# Shaping an antibody against a PTS sugar transporter

A lone tyrosine stands out at a site built largely from alanine, glycine and leucine. It belongs to the target, a PTS sugar transporter from Nocardiopsaceae, or possibly one domain of it. The binder is an antibody Fv. All structures and effects on binding described here come from computer prediction, not from experiment.

Target sequence: MADKAAAIVAGLGGAGNIEDIEACITRLRTEVYDPGLVDEKALRAAGAHGVLVSGAVVQVVVGPEADTLTDDIHDLLD

Starting design: VH: QVQLVQSGAEVKKPGASVKVSCKASGYTFTVWYIHWVRQAPGQGLEWMGYILPYNGRTKYNEKFRGKATMTSDTSASTAYMELSSLRSDDTAVYYCARTHPSHAILGYWGQGTTVTVSS VL: DIVMTQSPSTLSASVGDRVTITCKASQDIGYRLAWYQQKPGKAPKLLISDADSLQSGVPSRFSGSGSGTEFTLTISSLQPDDFATYFCQQAYSLPVTFGQGTKLEIK

Backbone model:
């Protein structure tokens, strides 16, 4: 659903803040330009089971729909 | 195609306010920041701030805090900037711009809205 | 605030010339620099992102280079369409700041 993908993009600091994003099994592995724009509370509210921030790398645990969400997010970034 | 179309030129008296609109199309409005930039006659470019339409998150250049108010209407895919307590030195062209995929770089610009403040 | 200083402020050149515009940042901004072209009465147009990444539809005679505190925009063979004002912009930190501009005039 585009609503969940849009919520995740906003929680990652907006479309322009995402340098790279890919699915890894149950996680979205992202690289962001400005980690200060990442809103962990918003990501959890969007359905993330966990959020790991390490510098500019942000991993968002979303479960088995990670591939589908990654495709939806790429559509939003087009 | 990404397109930003701004409202028309405004002529105002000192002390008035003005609300400039920026209608977006060709992309997912809610997830991209809209920035506002002004250019006084014969001058360079000055960043005013941004808004993320999804949740209304704003950041203002401190120079314009209290002067500018940025809002958006997601149902209309439109961003707004209101300038209050206008002075003659607020005379400028005001641009809205959407970010390039590289954060805080401005890839797509509206045509500009000229605001003239004269007594 | 990061101060962006362009040189020269005005540059007179002829069609066919190679021109170079310099932008200096008051602190290390990595590669987080953009170049814009602006013609009178028009909005700025993004030419180059991230110091050297040429935007789609921009002629290959434009190129950018540099990192850290010093950056250049080069036009390898000036064309009539290139007479405009050029701005650099840092995207490293807020507030976003621009250079004061370089006006490129026909000699």

Binder residues carry H: for the heavy chain or L: for the light chain, and target residues have no prefix. Numbering is sequential along each chain, without an antibody scheme. Each trial mutates the template, the best design so far, and is compared with it.

## Trial 1: H:L52V

H:Leu52 in CDR-H2 rests against Ala10 and Gly14. What happens when it becomes valine?

Prediction: The variant ranks lower, and leucine stays. No reliable pose emerges, but the shorter side chain may fail to reach these small residues.

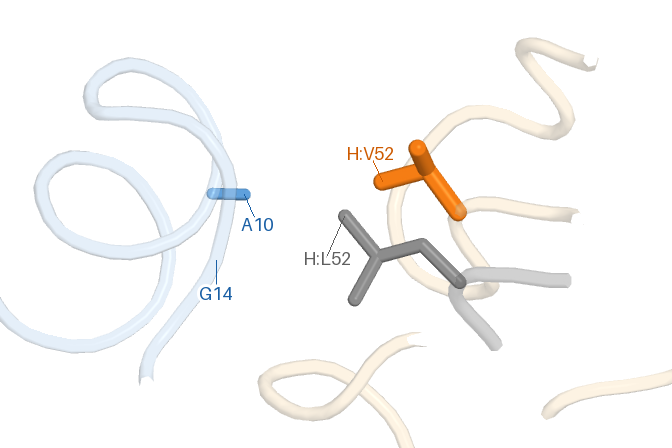
H:L52V beside Ala10 and Gly14, with the old side chain gray, the new one orange and target residues blue. These views use one predicted model apiece and draw its polar contacts as dashes; the text goes by what most predictions agree on, which may be fewer bonds.

## Trial 2: H:L52N + H:Y54D + H:T99P + H:P101G

Near H:Leu52, H:Tyr54 covers Ala6, Ala7 and Ala10. In CDR-H3, H:Thr99 grazes Gly16, and H:Pro101 grazes Gly16 and Tyr33. How does replacing all four fare?

Prediction: It ranks lower and is set aside. The binder's placement is uncertain. Polar side chains probably suit the alanine patch poorly, though the proline changes could also reshape CDR-H3.

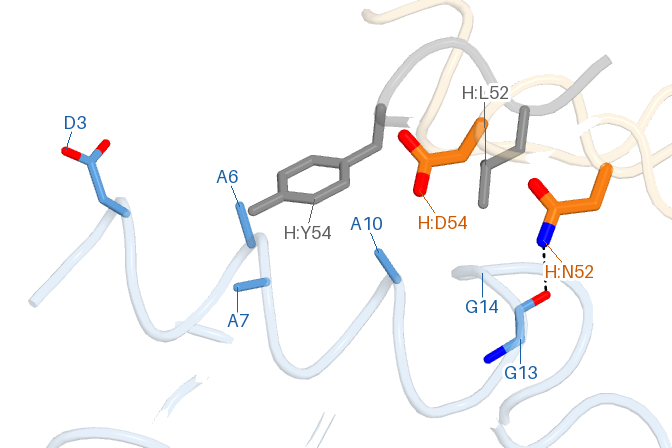
H:Y54D and H:L52N near Ala6, Ala7, Ala10 and Gly14.

## Trial 3: H:T28L

H:Thr28 in CDR-H1 touches Leu76. What does leucine do here?

Prediction: This design ranks higher and becomes the template. H:Leu28 still meets Leu76, plausibly as a better hydrophobic partner, although H:Val31 stops packing against Ala15 and H:Trp32 against Gly16.

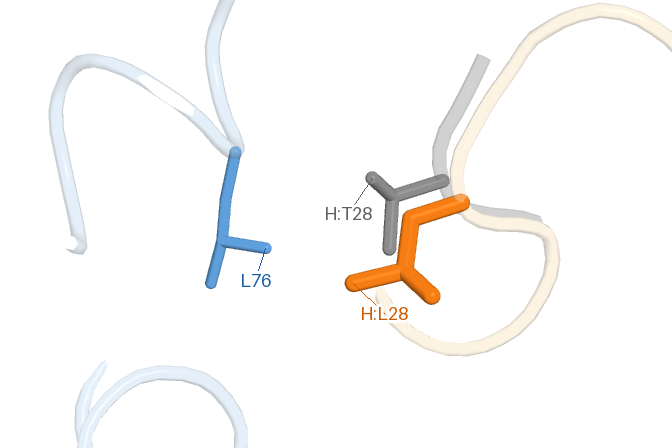
H:T28L next to Leu76.

## Trial 4: H:P101R

H:Pro101 only brushes Gly16, Ile18 and Tyr33. How does arginine compare?

Prediction: Arginine ranks higher and is carried forward. It hydrogen-bonds to the Ile18 backbone and lies against Leu77. Its reach seems to outweigh the loss of contact between H:Tyr33 and Gly13, and between H:Leu52 and Gly14. H:Trp32 also regains Gly16.

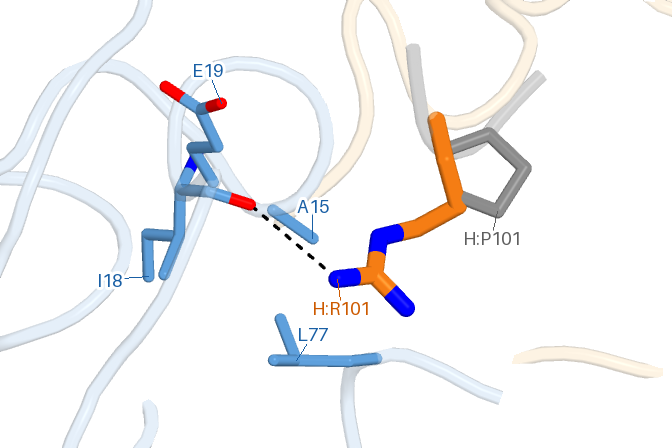
H:P101R with Ala15, Ile18, Glu19 and Leu77.

## Trial 5: H:Y54R + H:T99N + H:R101K + L:R32K

H:Tyr54 covers the alanine patch, and H:Arg101 spans Ile18 and Leu77. H:Thr99 skims Gly16, as L:Arg32 in CDR-L1 does Tyr33. What follows from changing them together?

Prediction: The result ranks far lower, leaving the template unchanged. No dependable complex is modelled. Trading an aromatic ring for a charge over the alanines is a plausible cost, but no mutation is isolated.

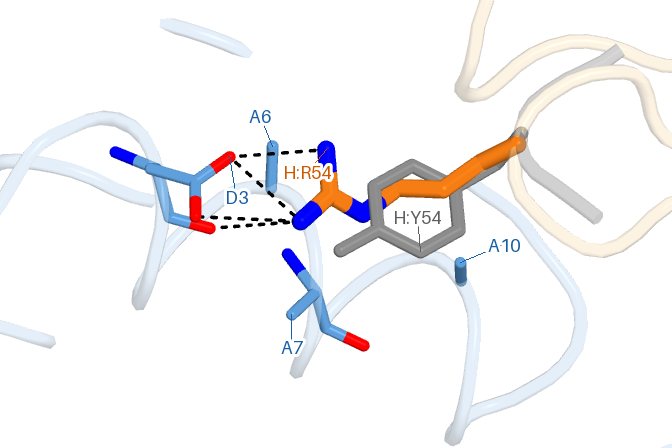
H:Y54R with Asp3, Ala6, Ala7 and Ala10.

## Trial 6: H:L52I

H:Leu52 now leans on Ala10. Does its isomer behave differently?

Prediction: Isoleucine ranks far lower and is dropped. It makes no lasting target contact, and H:Arg57 loses its backbone hydrogen bonds to Gly36 and Leu37, though H:Tyr33 recovers its bond to Gly13. Like valine, isoleucine branches next to the backbone, a shape that may fit badly here.

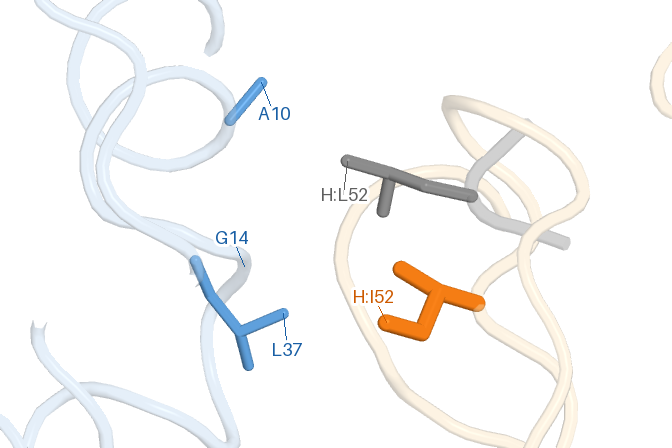
H:L52I with Ala10, Gly14 and Leu37.

## Trial 7: H:L52V + H:R101F

H:Leu52 meets Ala10, while H:Arg101 reaches Ile18 and Leu77. How do valine and phenylalanine serve instead?

Prediction: The pair ranks far lower and is not kept. The pose is unresolved. Valine already ranks lower alone, and a phenylalanine side chain cannot hydrogen-bond, so both may contribute.

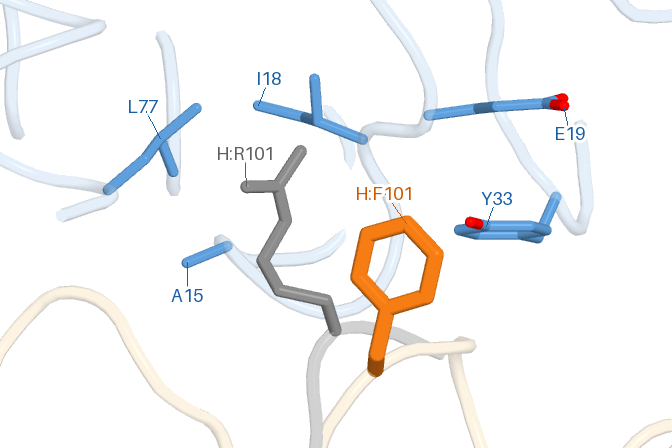
H:R101F near Ile18, Tyr33 and Leu77.

## Trial 8: L:R32Y

L:Arg32 lightly touches the target's Tyr33. What if it too is a tyrosine?

Prediction: The mutation ranks lower, so arginine remains. L:Tyr32 finds no stable contact, although H:Tyr33 settles against Gly13. Removing a positive charge may be unfavorable near this acidic target.

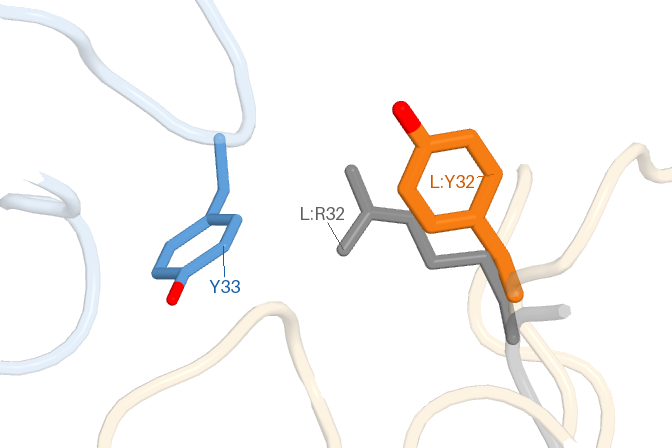
L:R32Y and the target's Tyr33.

## Trial 9: H:T99E

H:Thr99 makes only glancing contact with Gly16. What is the effect of glutamate?

Prediction: The design ranks far higher and takes over as template. H:Glu99 merely brushes Gly16 and Asn17, so direct contacts do not explain the gain. It might help organize CDR-H3.

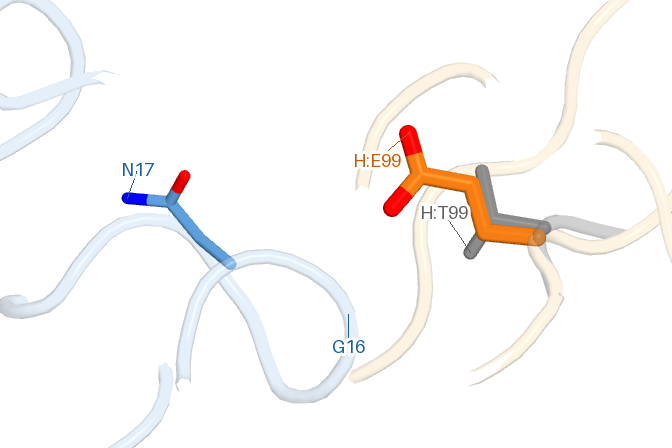
H:T99E beside Gly16 and Asn17.

## Trial 10: H:L28I + H:V31E

In CDR-H1, H:Leu28 touches Leu76, while H:Val31 sits on Ala6 and Val9 and bonds backbone to backbone with Ala15. How do isoleucine and glutamate compare?

Prediction: Together they rank far lower and are discarded. The same contacts persist, so chemistry may be responsible: glutamate puts a charge against nonpolar side chains. A cost from isoleucine cannot be excluded.

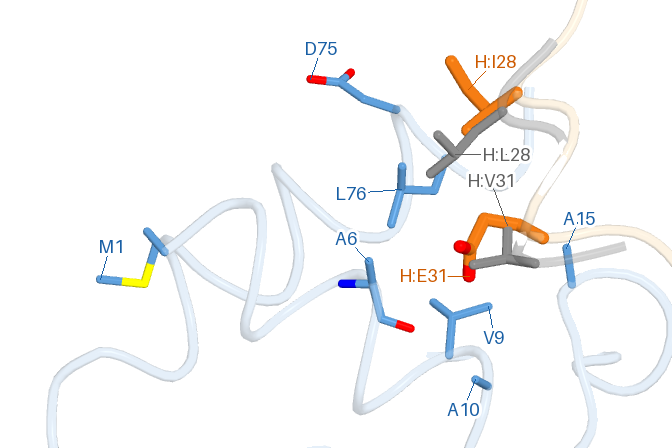
H:V31E and H:L28I with Ala6, Val9, Ala15 and Leu76.

## Trial 11: H:V31I + H:S102W + H:H103S + H:Y108S

H:Val31 rests on Ala6 and Val9. In CDR-H3, H:Ser102 touches Tyr33, H:His103 contacts Tyr33 and Leu37 and bonds to Gly16, and H:Tyr108 grazes Asp78. Where does this combination land?

Prediction: It ranks far lower, and the template holds. H:Ile31 adds packing with Ala15 and Leu76, and H:Trp102 stays on Tyr33. H:Ser103 keeps Tyr33 and the backbone bond but loses Leu37. Asp78 parts from H:Trp32, H:Ser108 and its salt-bridge partner H:Arg98. These losses may outweigh the added packing.

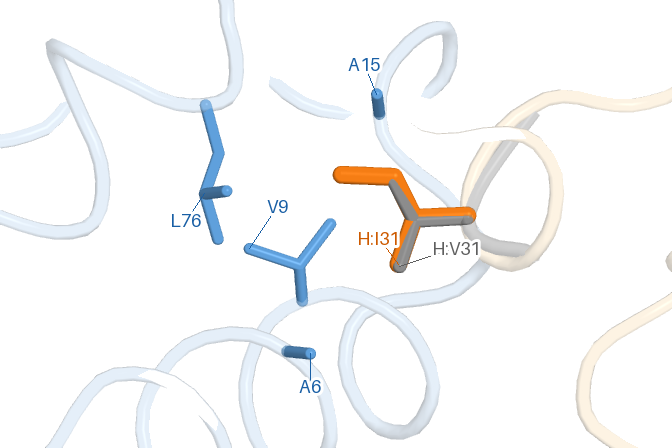
H:V31I among Ala6, Val9, Ala15 and Leu76.

## Trial 12: H:A104L + L:Y92K

Neither H:Ala104 in CDR-H3 nor L:Tyr92 in CDR-L3 consistently touches the target. What comes of mutating them?

Prediction: The variant ranks higher, and both mutations join the template. Neither new residue makes steady contact. H:Tyr33 regains its Gly13 bond, H:Leu52 shifts from Ala10 to Gly14, and H:Trp32 and H:Arg98 release Asp78. The benefit is presumably indirect, through loop shape or charge.

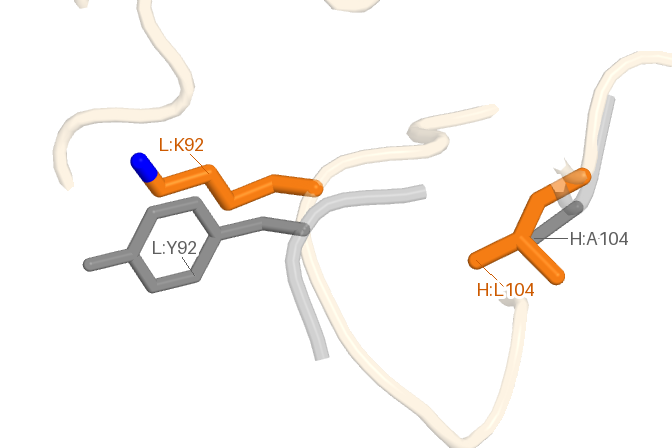
H:A104L and L:Y92K, with no target residue close enough to draw.

## Trial 13: H:L28T + H:Y33W + H:H100S + L:Y31K

In CDR-H1, H:Leu28 meets Leu76, and H:Tyr33 touches Gly13 and bonds to its backbone. H:His100 in CDR-H3 skims Gly16, while L:Tyr31 in CDR-L1 has no regular target partner. How does this set fare?

Prediction: It ranks higher and forms the new template. H:Trp33 keeps the Gly13 bond and reaches Leu37, while positions H:28, H:100 and L:31 behave as before. H:Trp32 gains a bond to the Leu76 backbone, H:Leu52 recovers Ala10, and H:His103 closes onto Gly16. The larger ring may help, but the credit belongs to the group.

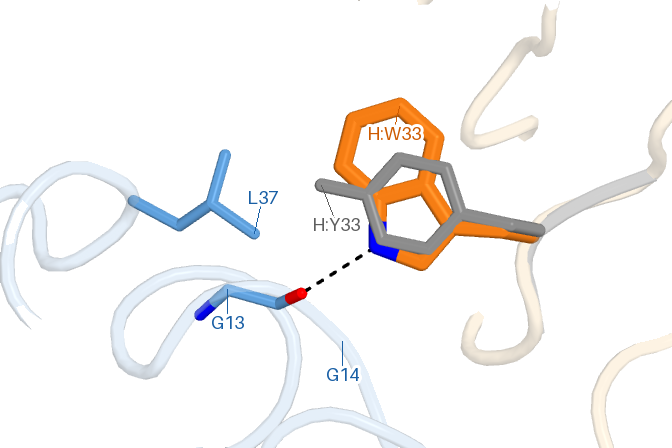
H:Y33W with Gly13, Gly14 and Leu37.

## Trial 14: H:S100A

H:Ser100 just reaches Gly16. Does its hydroxyl matter?

Prediction: Alanine ranks about the same, and serine stays. H:Ala100 also grazes Gly16, while H:His103 loses its packing there. The hydroxyl appears dispensable.

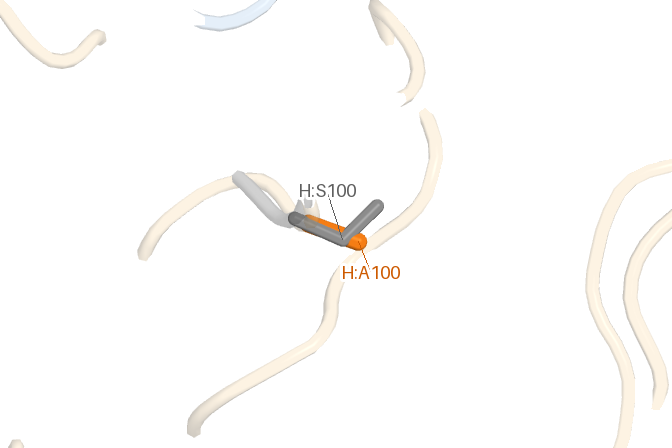
H:S100A, with no target residue near enough to show.

## Trial 15: H:R101F + L:R32I

H:Arg101 now lies against Leu77, and L:Arg32 against Tyr33. What happens with hydrophobic replacements?

Prediction: They rank lower, so both arginines are retained. H:Phe101 only brushes Gly16 and Tyr33, and L:Ile32 has no firm contact. H:Val31 gains Leu76, but H:Trp33 and H:His103 lose packing. The arginines' reach or charge may be what is missing.

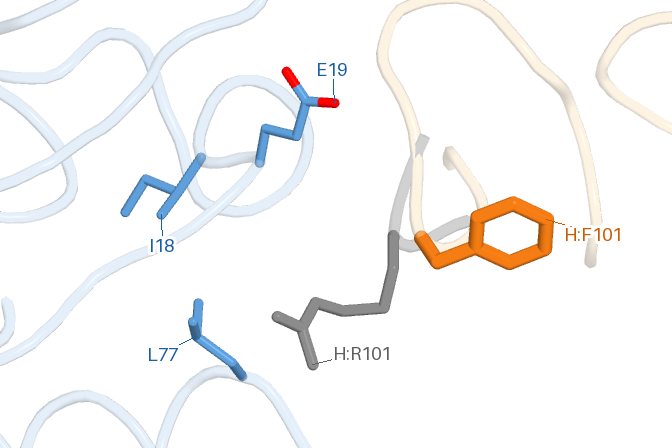
H:R101F with Ile18, Glu19 and Leu77.

## Trial 16: H:S100R

H:Ser100 has only its faint contact with Gly16. What does a long, positive side chain change?

Prediction: The ranking is essentially level, and the template stands. H:Arg100 grazes Gly16 and Asp78. Asp78 rejoins H:Trp32 and H:Arg98, and H:Arg101 bonds to Ile18 again, while H:His103 loses packing with Gly16. The added contacts apparently bring little net benefit.

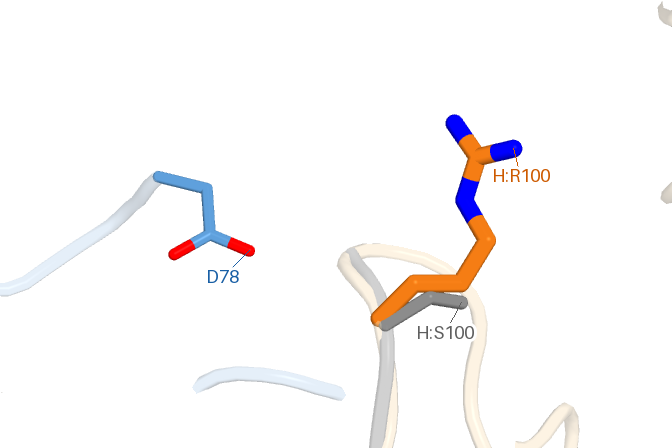
H:S100R near Asp78.

## The top-ranked design

The template from trial 13 is the best overall and ranks far higher than the start. It carries H:Y33W + H:T99E + H:H100S + H:P101R + H:A104L + L:Y31K + L:Y92K, and its interface is predicted with confidence.

Final design: VH: QVQLVQSGAEVKKPGASVKVSCKASGYTFTVWWIHWVRQAPGQGLEWMGYILPYNGRTKYNEKFRGKATMTSDTSASTAYMELSSLRSDDTAVYYCARESRSHLILGYWGQGTTVTVSS VL: DIVMTQSPSTLSASVGDRVTITCKASQDIGKRLAWYQQKPGKAPKLLISDADSLQSGVPSRFSGSGSGTEFTLTISSLQPDDFATYFCQQAKSLPVTFGQGTKLEIK

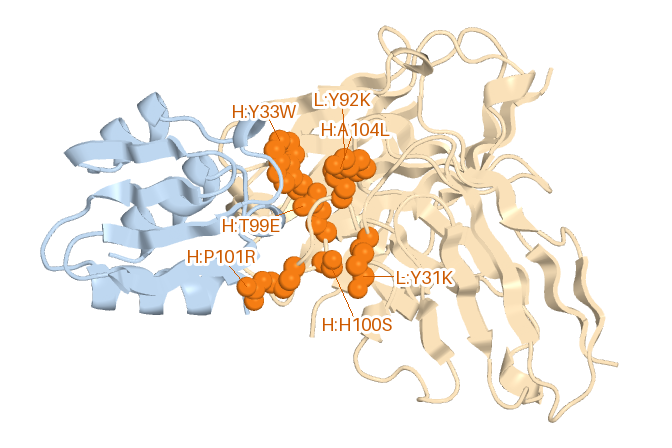
The whole final complex, with the target pale blue, the binder pale orange and side chains that differ from the start as orange spheres.

## What this target wants from a binder

The predictions favor nonpolar and aromatic cover for the helix from Ala6 to Ala10, supplied by H:Val31, H:Leu52 and H:Tyr54. Shape seems to matter at H:52, where leucine outranks both valine and isoleucine. At Leu76, leucine at H:28 outranks threonine as a single change, though the top design uses threonine.

The target's backbone provides the modelled hydrogen bonds: Gly13 to H:Trp33, Ala15 to H:Val31, Gly16 to H:His103, Leu37 to H:Arg57 and Leu76 to H:Trp32. Arginine is favored at H:101, against Leu77, and at L:32, against Tyr33. Glutamate is strongly favored over threonine at H:99 despite scant contact, whereas H:100 accepts serine, alanine or arginine.

The predictions argue against β-branched residues at H:52. Less certainly, since the evidence comes from combined mutations, they also argue against charges at H:31 or H:54, phenylalanine at H:101 and a small side chain at H:103.